# Designing a nanobody against mycothiol acetyltransferase

Target, mycothiol acetyltransferase from Grimontia: MNVLVRNASLQDVSNIAQIHVDAWIQTYEGLIPEDYIKAQTLEKREALWRKIISKNLAHVLVAEQNHSLIGFASFGQDVDSPTPNSYELTSIYLLPQATGRGVGKALYSECEKRLQHLQAESVSLWVLDTNHRAINFYNKLGFEATGKSNKERSGNITLNDLEMVKRLDIS

Starting nanobody, numbered sequentially like the target: QVQLQESGGGLVQPGGSLRLSCAASGSISRLNNMGWYRQAPGKQREPVAISDAFGETTYAEPVKGRFTISRDNAQNKVYLQMNSLKPEDTAVYYCWLENVFTGRSSWGQGTQVTVSS

Predicted complex (target, then binder):
Amino acid sequence: MNVLVRNASLQDVSNIAQIHVDAWIQTYEGLIPEDYIKAQTLEKREALWRKIISKNLAHVLVAEQNHSLIGFASFGQDVDSPTPNSYELTSIYLLPQATGRGVGKALYSECEKRLQHLQAESVSLWVLDTNHRAINFYNKLGFEATGKSNKERSGNITLNDLEMVKRLDIS
Amino acid sequence: QVQLQESGGGLVQPGGSLRLSCAASGSISRLNNMGWYRQAPGKQREPVAISDAFGETTYAEPVKGRFTISRDNAQNKVYLQMNSLKPEDTAVYYCWLENVFTGRSSWGQGTQVTVSS
């Protein structure tokens, strides 16, 4: 597996946005209402990632294979947390054909190296409780559920996100 | 869990003013959109004013020039200054927050605004 993980640049914005839309559809189809899925348009994702990257609002990494992007991740400091040096993994998405091949682990491992350089003591994330594949992936990376959840009612359906946290070794 | 608490609603005469406040607490995404929606009796909930994660604001046409949204990102608060109120502004006003990464929304319990003589 020859996967290069590197910082994103503005040239990556369109590809990141496409990966985000495609992976979001495949991850959440059947798990969340179609209206949420359809609301995440390519145009919105391009605008979002262009601003994030151009204004340096989060750390964004891309996974590249054979000069094609196959995944991306984003993380940033949680400045509102009472816990010092807390970070959040805000996105990690792969193209469907890249899943199950160690690409996610490679991408996260590079995120963790950057977090350690930033003196992060922990990294957290939120995951839909019915997304068992993602929960299993995070467990294997050393994340553990904290018991915190966030519920959102959408029509007749309640969406429940679970918080997971990994403590980082900074010594 | 994100919690949104509105305040500042009430009864006001036509032409009057009210200022709504909303405080967000809990595990809030570092990049989020915040804003206000309203729902009049028998009508669908509709957007009123939105302040996006990047400081851009959007207003519904009936409120342009009369309402002003502002936010305090450090305290995760959003405000709606409502001037020149009209009877058609009568509604329950809901604070709204959206995680820009996931598209997921959180809603407040709502605060009643009644514009009547």
């Amino acid at each position: 597996m020859n996967v290069l993980v590197r910082n994103a640049s503005l040239q990556d914005v369109s590809n990141i946005a496409q990966i985000h839309v495609d992976a979001w559809i495949q991850t959440y189809e059947g798990l969340i209402p179609e209206d949420y899925i359809k609301a995440q348009t390519l145009e919105k994702r391009e605008a979002l990632w262009r601003k994030i990257i151009s204004k340096n609002l989060a750390h964004v990494l891309v996974a590249e294979q054979n000069h094609s992007l196959i995944g991306f991740a984003s993380f940033g400091q949680d400045v509102d947390s009472p816990t010092p040096n807390s970070y959040e993994l805000t996105s990690i998405y792969l193209l469907p054909q890249a899943t199950g091949r160690g690409v996610g682990k490679a991408l996260y491992s590079e995120c963790e190296k950057r977090l350690q350089h930033l003196q992060a003591e922990s990294v957290s994330l939120w995951v839909l409780d019915t997304n068992h594949r993602a929960i299993n992936f995070y467990n294997k990376l050393g994340f553990e559920a904290t018991g915190k959840s966030n519920k959102e009612r959408s029509g007749n359906i309640t969406l429940n996100d679970l918080e997971m946290v990994k403590r980082l070794d900074i010594s | 869990q994100v919690q949104l608490q509105e305040s500042g609603g009430g009864l006001v005469q036509p032409g009057g003013s009210l200022r709504l406040s909303c405080a967000a607490s809990g595990s809030i995404s570092r990049l989020n959109n915040m804003g206000w929606y309203r729902q009049a009796p028998g009508k669908q909930r509709e957007p009123v004013a939105i302040s996006d994660a990047f400081g851009e604001t959007t207003y519904a046409e009936p409120v342009k020039g009369r309402f002003t949204i502002s936010r305090d990102n450090a305290q995760n608060k959003v405000y709606l200054q409502m001037n020149s109120l009209k009877p058609e502004d009568t509604a329950v006003y809901y604070c709204w927050l959206e995680n820009v990464f996931t598209g997921r929304s959180s809603w407040g319990q709502g605060t009643q605004v009644t514009v009547s003589s």

All structures and binding effects here are computed, and none has been tested experimentally.

## CDR3 and the aromatic residue of CDR2

The binder's Ser105 hydrogen-bonds through its backbone to target Glu152. What does the mutation Ser105 to His do?

Prediction: binding is essentially unchanged, and the starting design remains the current lead. His keeps the bond and rests against Glu152, while binder Asn76 loses its hydrogen bond to target Asp80.

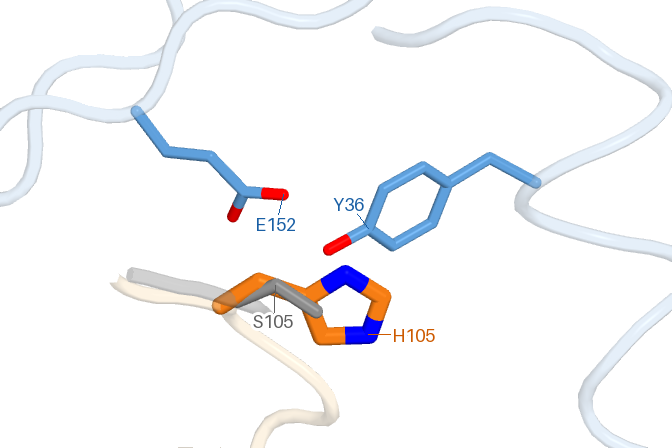
Ser105 to His beside Tyr36 and Glu152, with the old side chain gray, the new one orange and target residues blue. Each close-up shows one of several predicted models, with close polar atoms joined by dashes; a bond that most other predictions lack is treated as absent in the text.

Binder Phe54 lies against target Leu48, Lys51 and Leu57. How does Phe54 to Tyr fare?

Prediction: the variant binds more weakly. Tyr loses Leu48, although binder Asp52 gains a salt bridge to target Lys51. The added hydroxyl probably suits this greasy patch poorly.

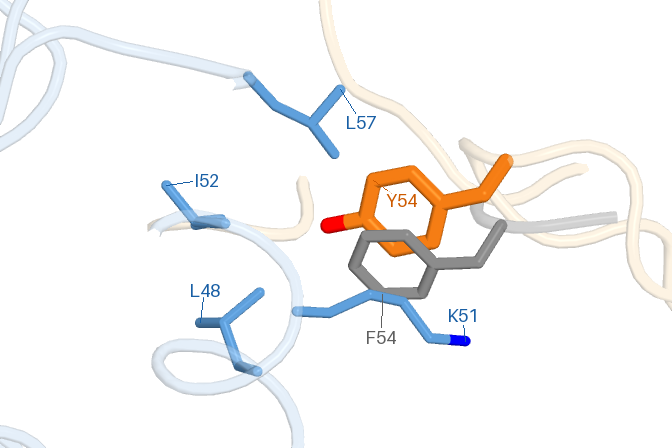
Phe54 to Tyr, with target Leu48, Lys51, Ile52 and Leu57.

Binder Phe101 sits against target Trp49, Ile52 and Thr90. What follows from Phe101 to Gly?

Prediction: binding is greatly reduced, and the nanobody cannot be placed reliably. Removing the ring likely empties a hydrophobic site and loosens the loop.

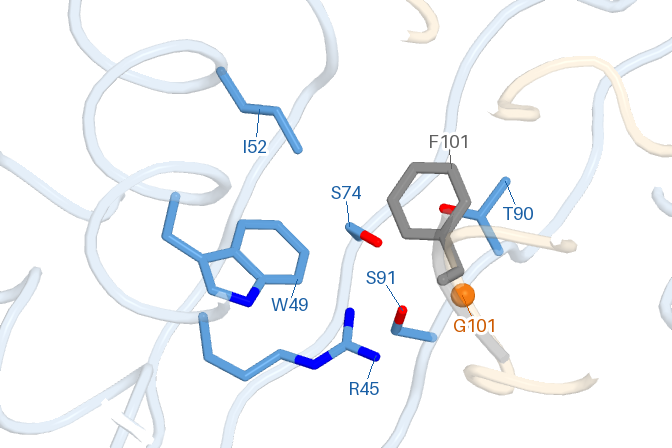
Phe101 to Gly, with target Trp49, Ile52 and Thr90 among the surrounding residues.

What about Phe54 to His, at the binder's contact with target Leu48, Lys51 and Leu57?

Prediction: this is a far poorer binder, with no dependable docking position. A smaller, more polar ring is presumably a bad match for the leucines.

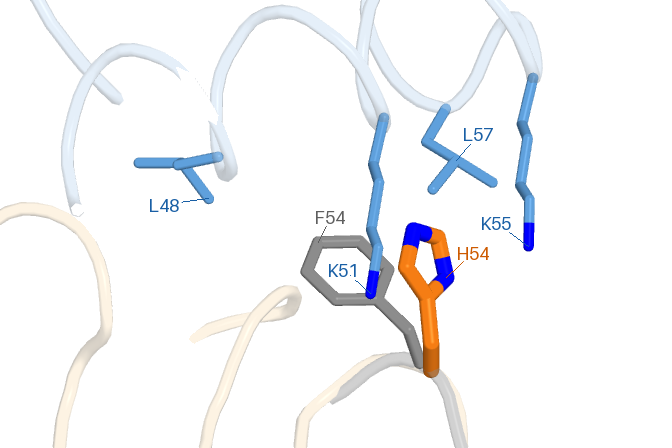
Phe54 to His, laid onto the earlier design's pose, near target Leu48, Lys51, Lys55 and Leu57.

Binder Phe101 contacts target Trp49, Ile52 and Thr90, while binder Gly103 only grazes Tyr36 and Gln40. What happens with Phe101 to Tyr and Gly103 to Asn together?

Prediction: binding is improved, and this variant becomes the current lead. Tyr keeps the same partners. Asn hydrogen-bonds to target Gln40 and Arg45, and through its backbone to Tyr36. Binder Asp52 also pairs with target Lys51, and binder Phe54 reaches Ile52. The new polar network may explain the gain, but this variant cannot separate the two mutations.

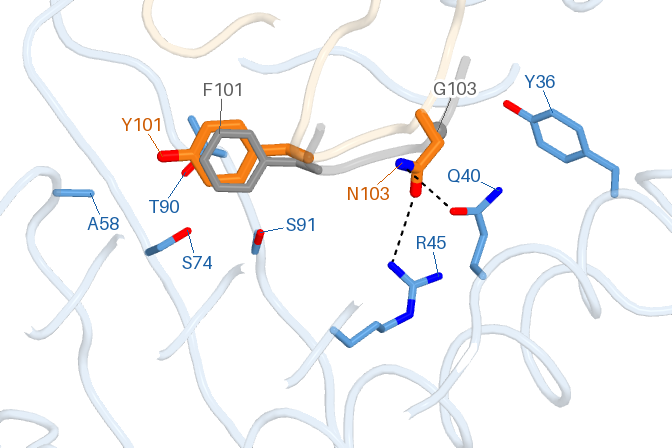
Phe101 to Tyr and Gly103 to Asn, with target residues including Tyr36, Gln40, Arg45 and Thr90.

Binder Asn103 now links target Tyr36, Gln40 and Arg45. What does Asn103 to Gly do, with Tyr101 left in place?

Prediction: the nanobody binds more weakly. Of those links, only the backbone bond to Tyr36 survives. The amide side chain therefore appears to contribute, probably because it can both donate and accept hydrogen bonds. Asn103 stays.

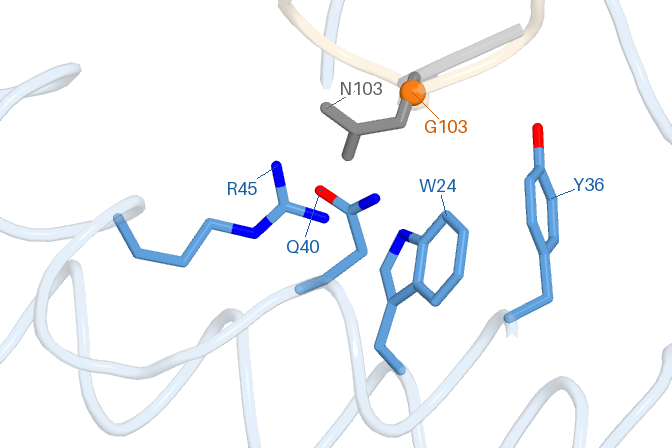
Asn103 to Gly, with target Trp24, Tyr36, Gln40 and Arg45.

## CDR2 and the target helix

In the current lead, binder Phe54 touches target Leu48, Lys51, Ile52 and Leu57. How does Phe54 to Tyr behave in this setting?

Prediction: binding is sharply reduced, and the model finds no trustworthy arrangement. Both Tyr and His add polarity, which suggests that this patch prefers a purely nonpolar ring.

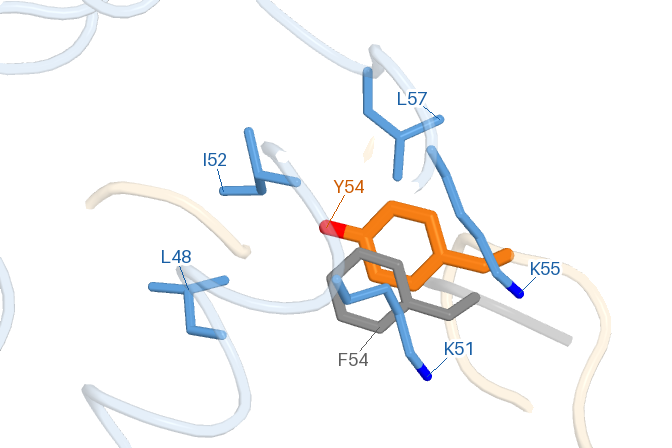
Phe54 to Tyr, with target Leu48, Lys51, Ile52, Lys55 and Leu57.

Binder Asp52 forms a salt bridge with target Lys51. What is the effect of Asp52 to Gln?

Prediction: this variant binds much more weakly. Gln still hydrogen-bonds to Lys51, but a neutral amide likely cannot replace the charge attraction. Contacts shift in CDR1 too, where binder Leu31 leaves target Ile52.

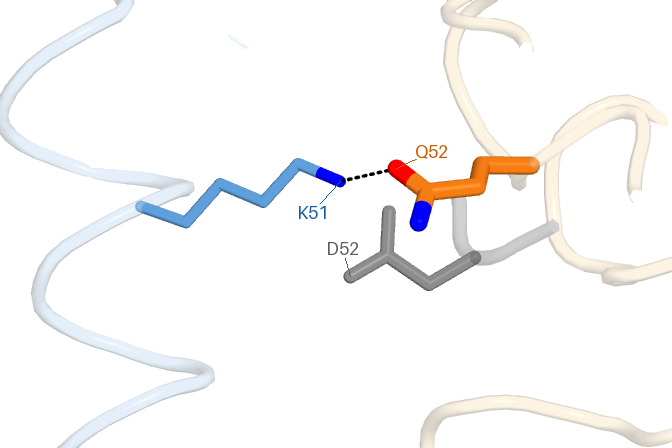
Asp52 to Gln beside target Lys51.

## CDR3 and the target strands

Binder Arg104 lies along target Glu152 and Leu159 and forms a salt bridge with Asp161. What does Arg104 to Tyr bring?

Prediction: a far poorer binder. Tyr touches Tyr36, Glu152 and Leu159 and adds a backbone bond to Tyr36, but the salt bridge is gone. Near two acidic residues, positive charge seems to matter more than extra packing.

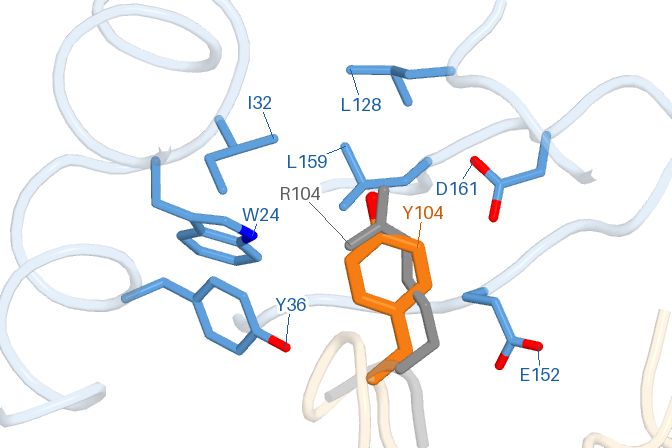
Arg104 to Tyr, with target residues including Tyr36, Glu152, Leu159 and Asp161.

And Arg104 to Gly, at the same contact with target Glu152, Leu159 and Asp161?

Prediction: binding is greatly reduced. Gly merely brushes target Glu152 and Arg153, though binder Thr102 gains a hydrogen bond to Glu152. Both replacements lose the pairing with Asp161, making that a likely shared cause.

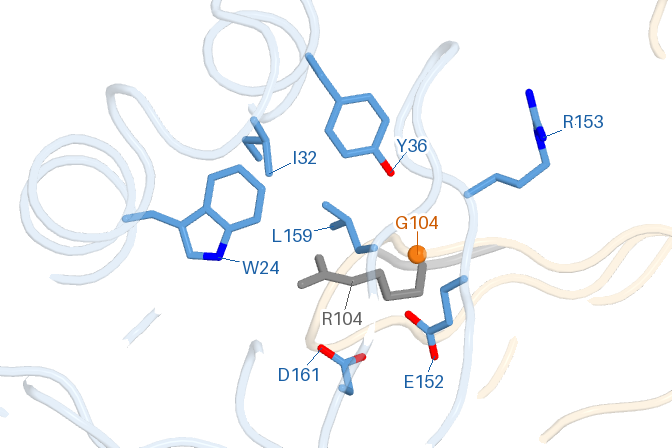
Arg104 to Gly, with target residues including Glu152, Arg153, Leu159 and Asp161.

## CDR1 and the neighboring loops

At the binder's salt bridge with target Lys51, how does Asp52 to Pro fare?

Prediction: the variant binds far more weakly, and its placement is uncertain. Like Gln, Pro lacks the negative charge, and its rigid backbone may also distort CDR2.

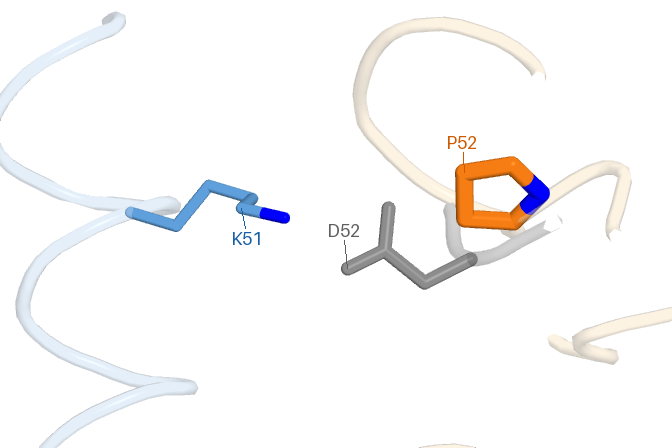
Asp52 to Pro beside target Lys51.

Binder Leu31 nestles against target Ile52 and Leu57. What comes of Leu31 to Ala?

Prediction: binding is much reduced. Ala makes no consistent contact with the target, probably because a methyl group is too short to reach this hydrophobic pair.

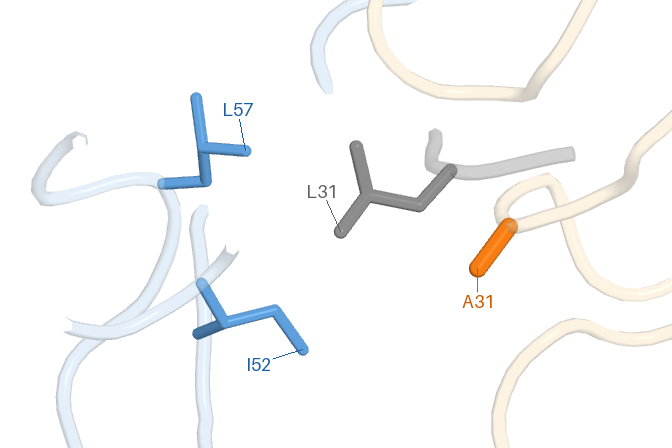
Leu31 to Ala, with target Ile52 and Leu57.

Binder Leu31 touches target Ile52 and Leu57, and binder Ser105 makes its backbone bond to Glu152. What if Leu31 to Lys is combined with Ser105 to His?

Prediction: the result is a poorer binder. Lys leaves the hydrophobic pair for a salt bridge with target Glu88, while His keeps the backbone bond and touches target Tyr36. Binder Ser27 also loses target Trp126. Lost hydrophobic packing would fit the Ala result, though either mutation could be involved.

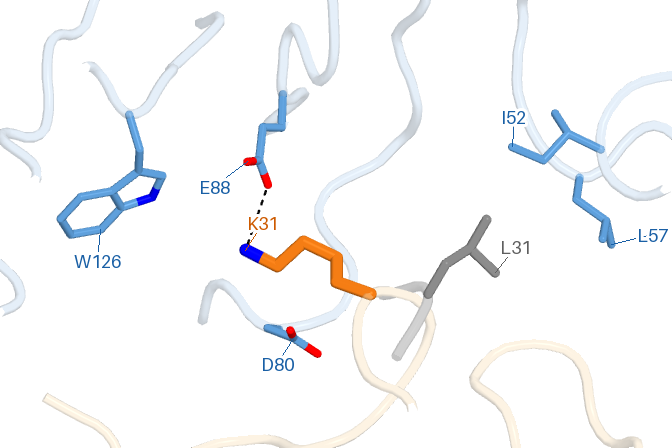
Leu31 to Lys, with target residues including Ile52, Leu57 and Glu88.

What does Ser105 to His do alone in the current lead, where the serine's backbone bonds to target Glu152?

Prediction: the variant binds more tightly and becomes the current lead. His retains that bond, leans on Glu152 and adds a side-chain hydrogen bond to it. This bond was absent when the same mutation was made in the starting design, which may explain the different outcome. The result also points to Lys31 as the liability in the previous pair.

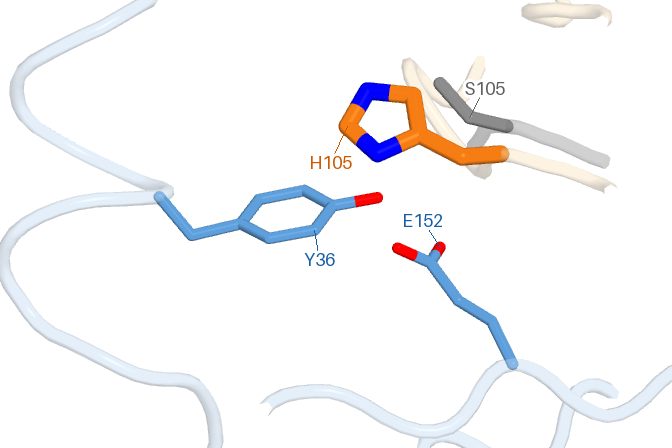
Ser105 to His, with target Tyr36 and Glu152.

Binder Arg30 has lost its hydrogen bond to the backbone of target Leu57 and only skims Val79. What about Arg30 to Lys?

Prediction: binding is improved, making this the current lead. Lys keeps the positive charge and settles against Val79. Its slimmer side chain may fit better, though so modest a contact does not fully explain the gain.

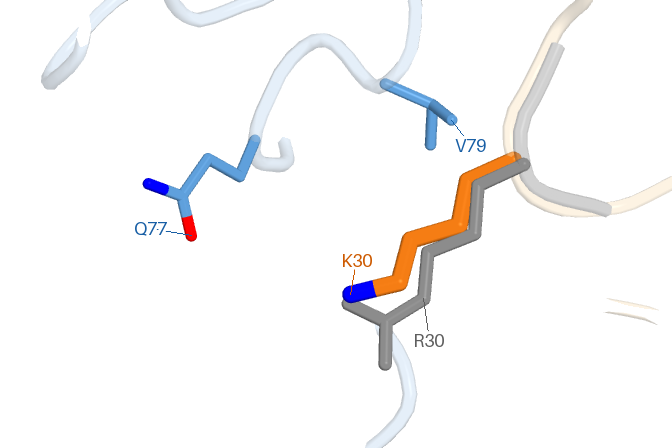
Arg30 to Lys, with target Gln77 and Val79.

## The whole interface

The best design carries Arg30 to Lys, Phe101 to Tyr, Gly103 to Asn and Ser105 to His, and is predicted to bind far more tightly than the starting nanobody.

Final sequence: QVQLQESGGGLVQPGGSLRLSCAASGSISKLNNMGWYRQAPGKQREPVAISDAFGETTYAEPVKGRFTISRDNAQNKVYLQMNSLKPEDTAVYYCWLENVYTNRHSWGQGTQVTVSS

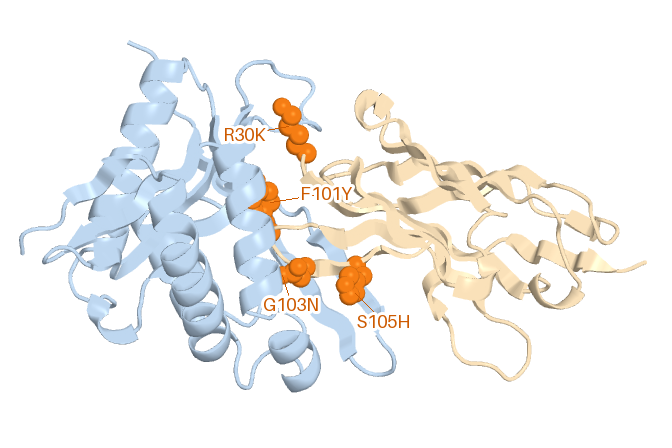
The final complex, with the target pale blue, the binder pale orange and side chains that differ from the start as orange spheres.

The predictions favor a hydrophobic center built around target Leu48, Trp49, Ile52 and Leu57. The binder serves it with Leu31, the nonpolar ring of Phe54 and an aromatic residue at 101, where Tyr is accommodated.

Around that center, they favor matched charges and hydrogen bonds: binder Asp52 for target Lys51, Arg104 for Asp161, Asn103 for Gln40 and Arg45, and His105 for Glu152. Lys is preferred to Arg at binder position 30, beside target Val79.

The changes to avoid, by these predictions, are shrinking binder residues 31, 101 or 103, adding charge at 31 or polarity at 54, and removing the charge at 52 or 104. New contacts do not necessarily repay those losses.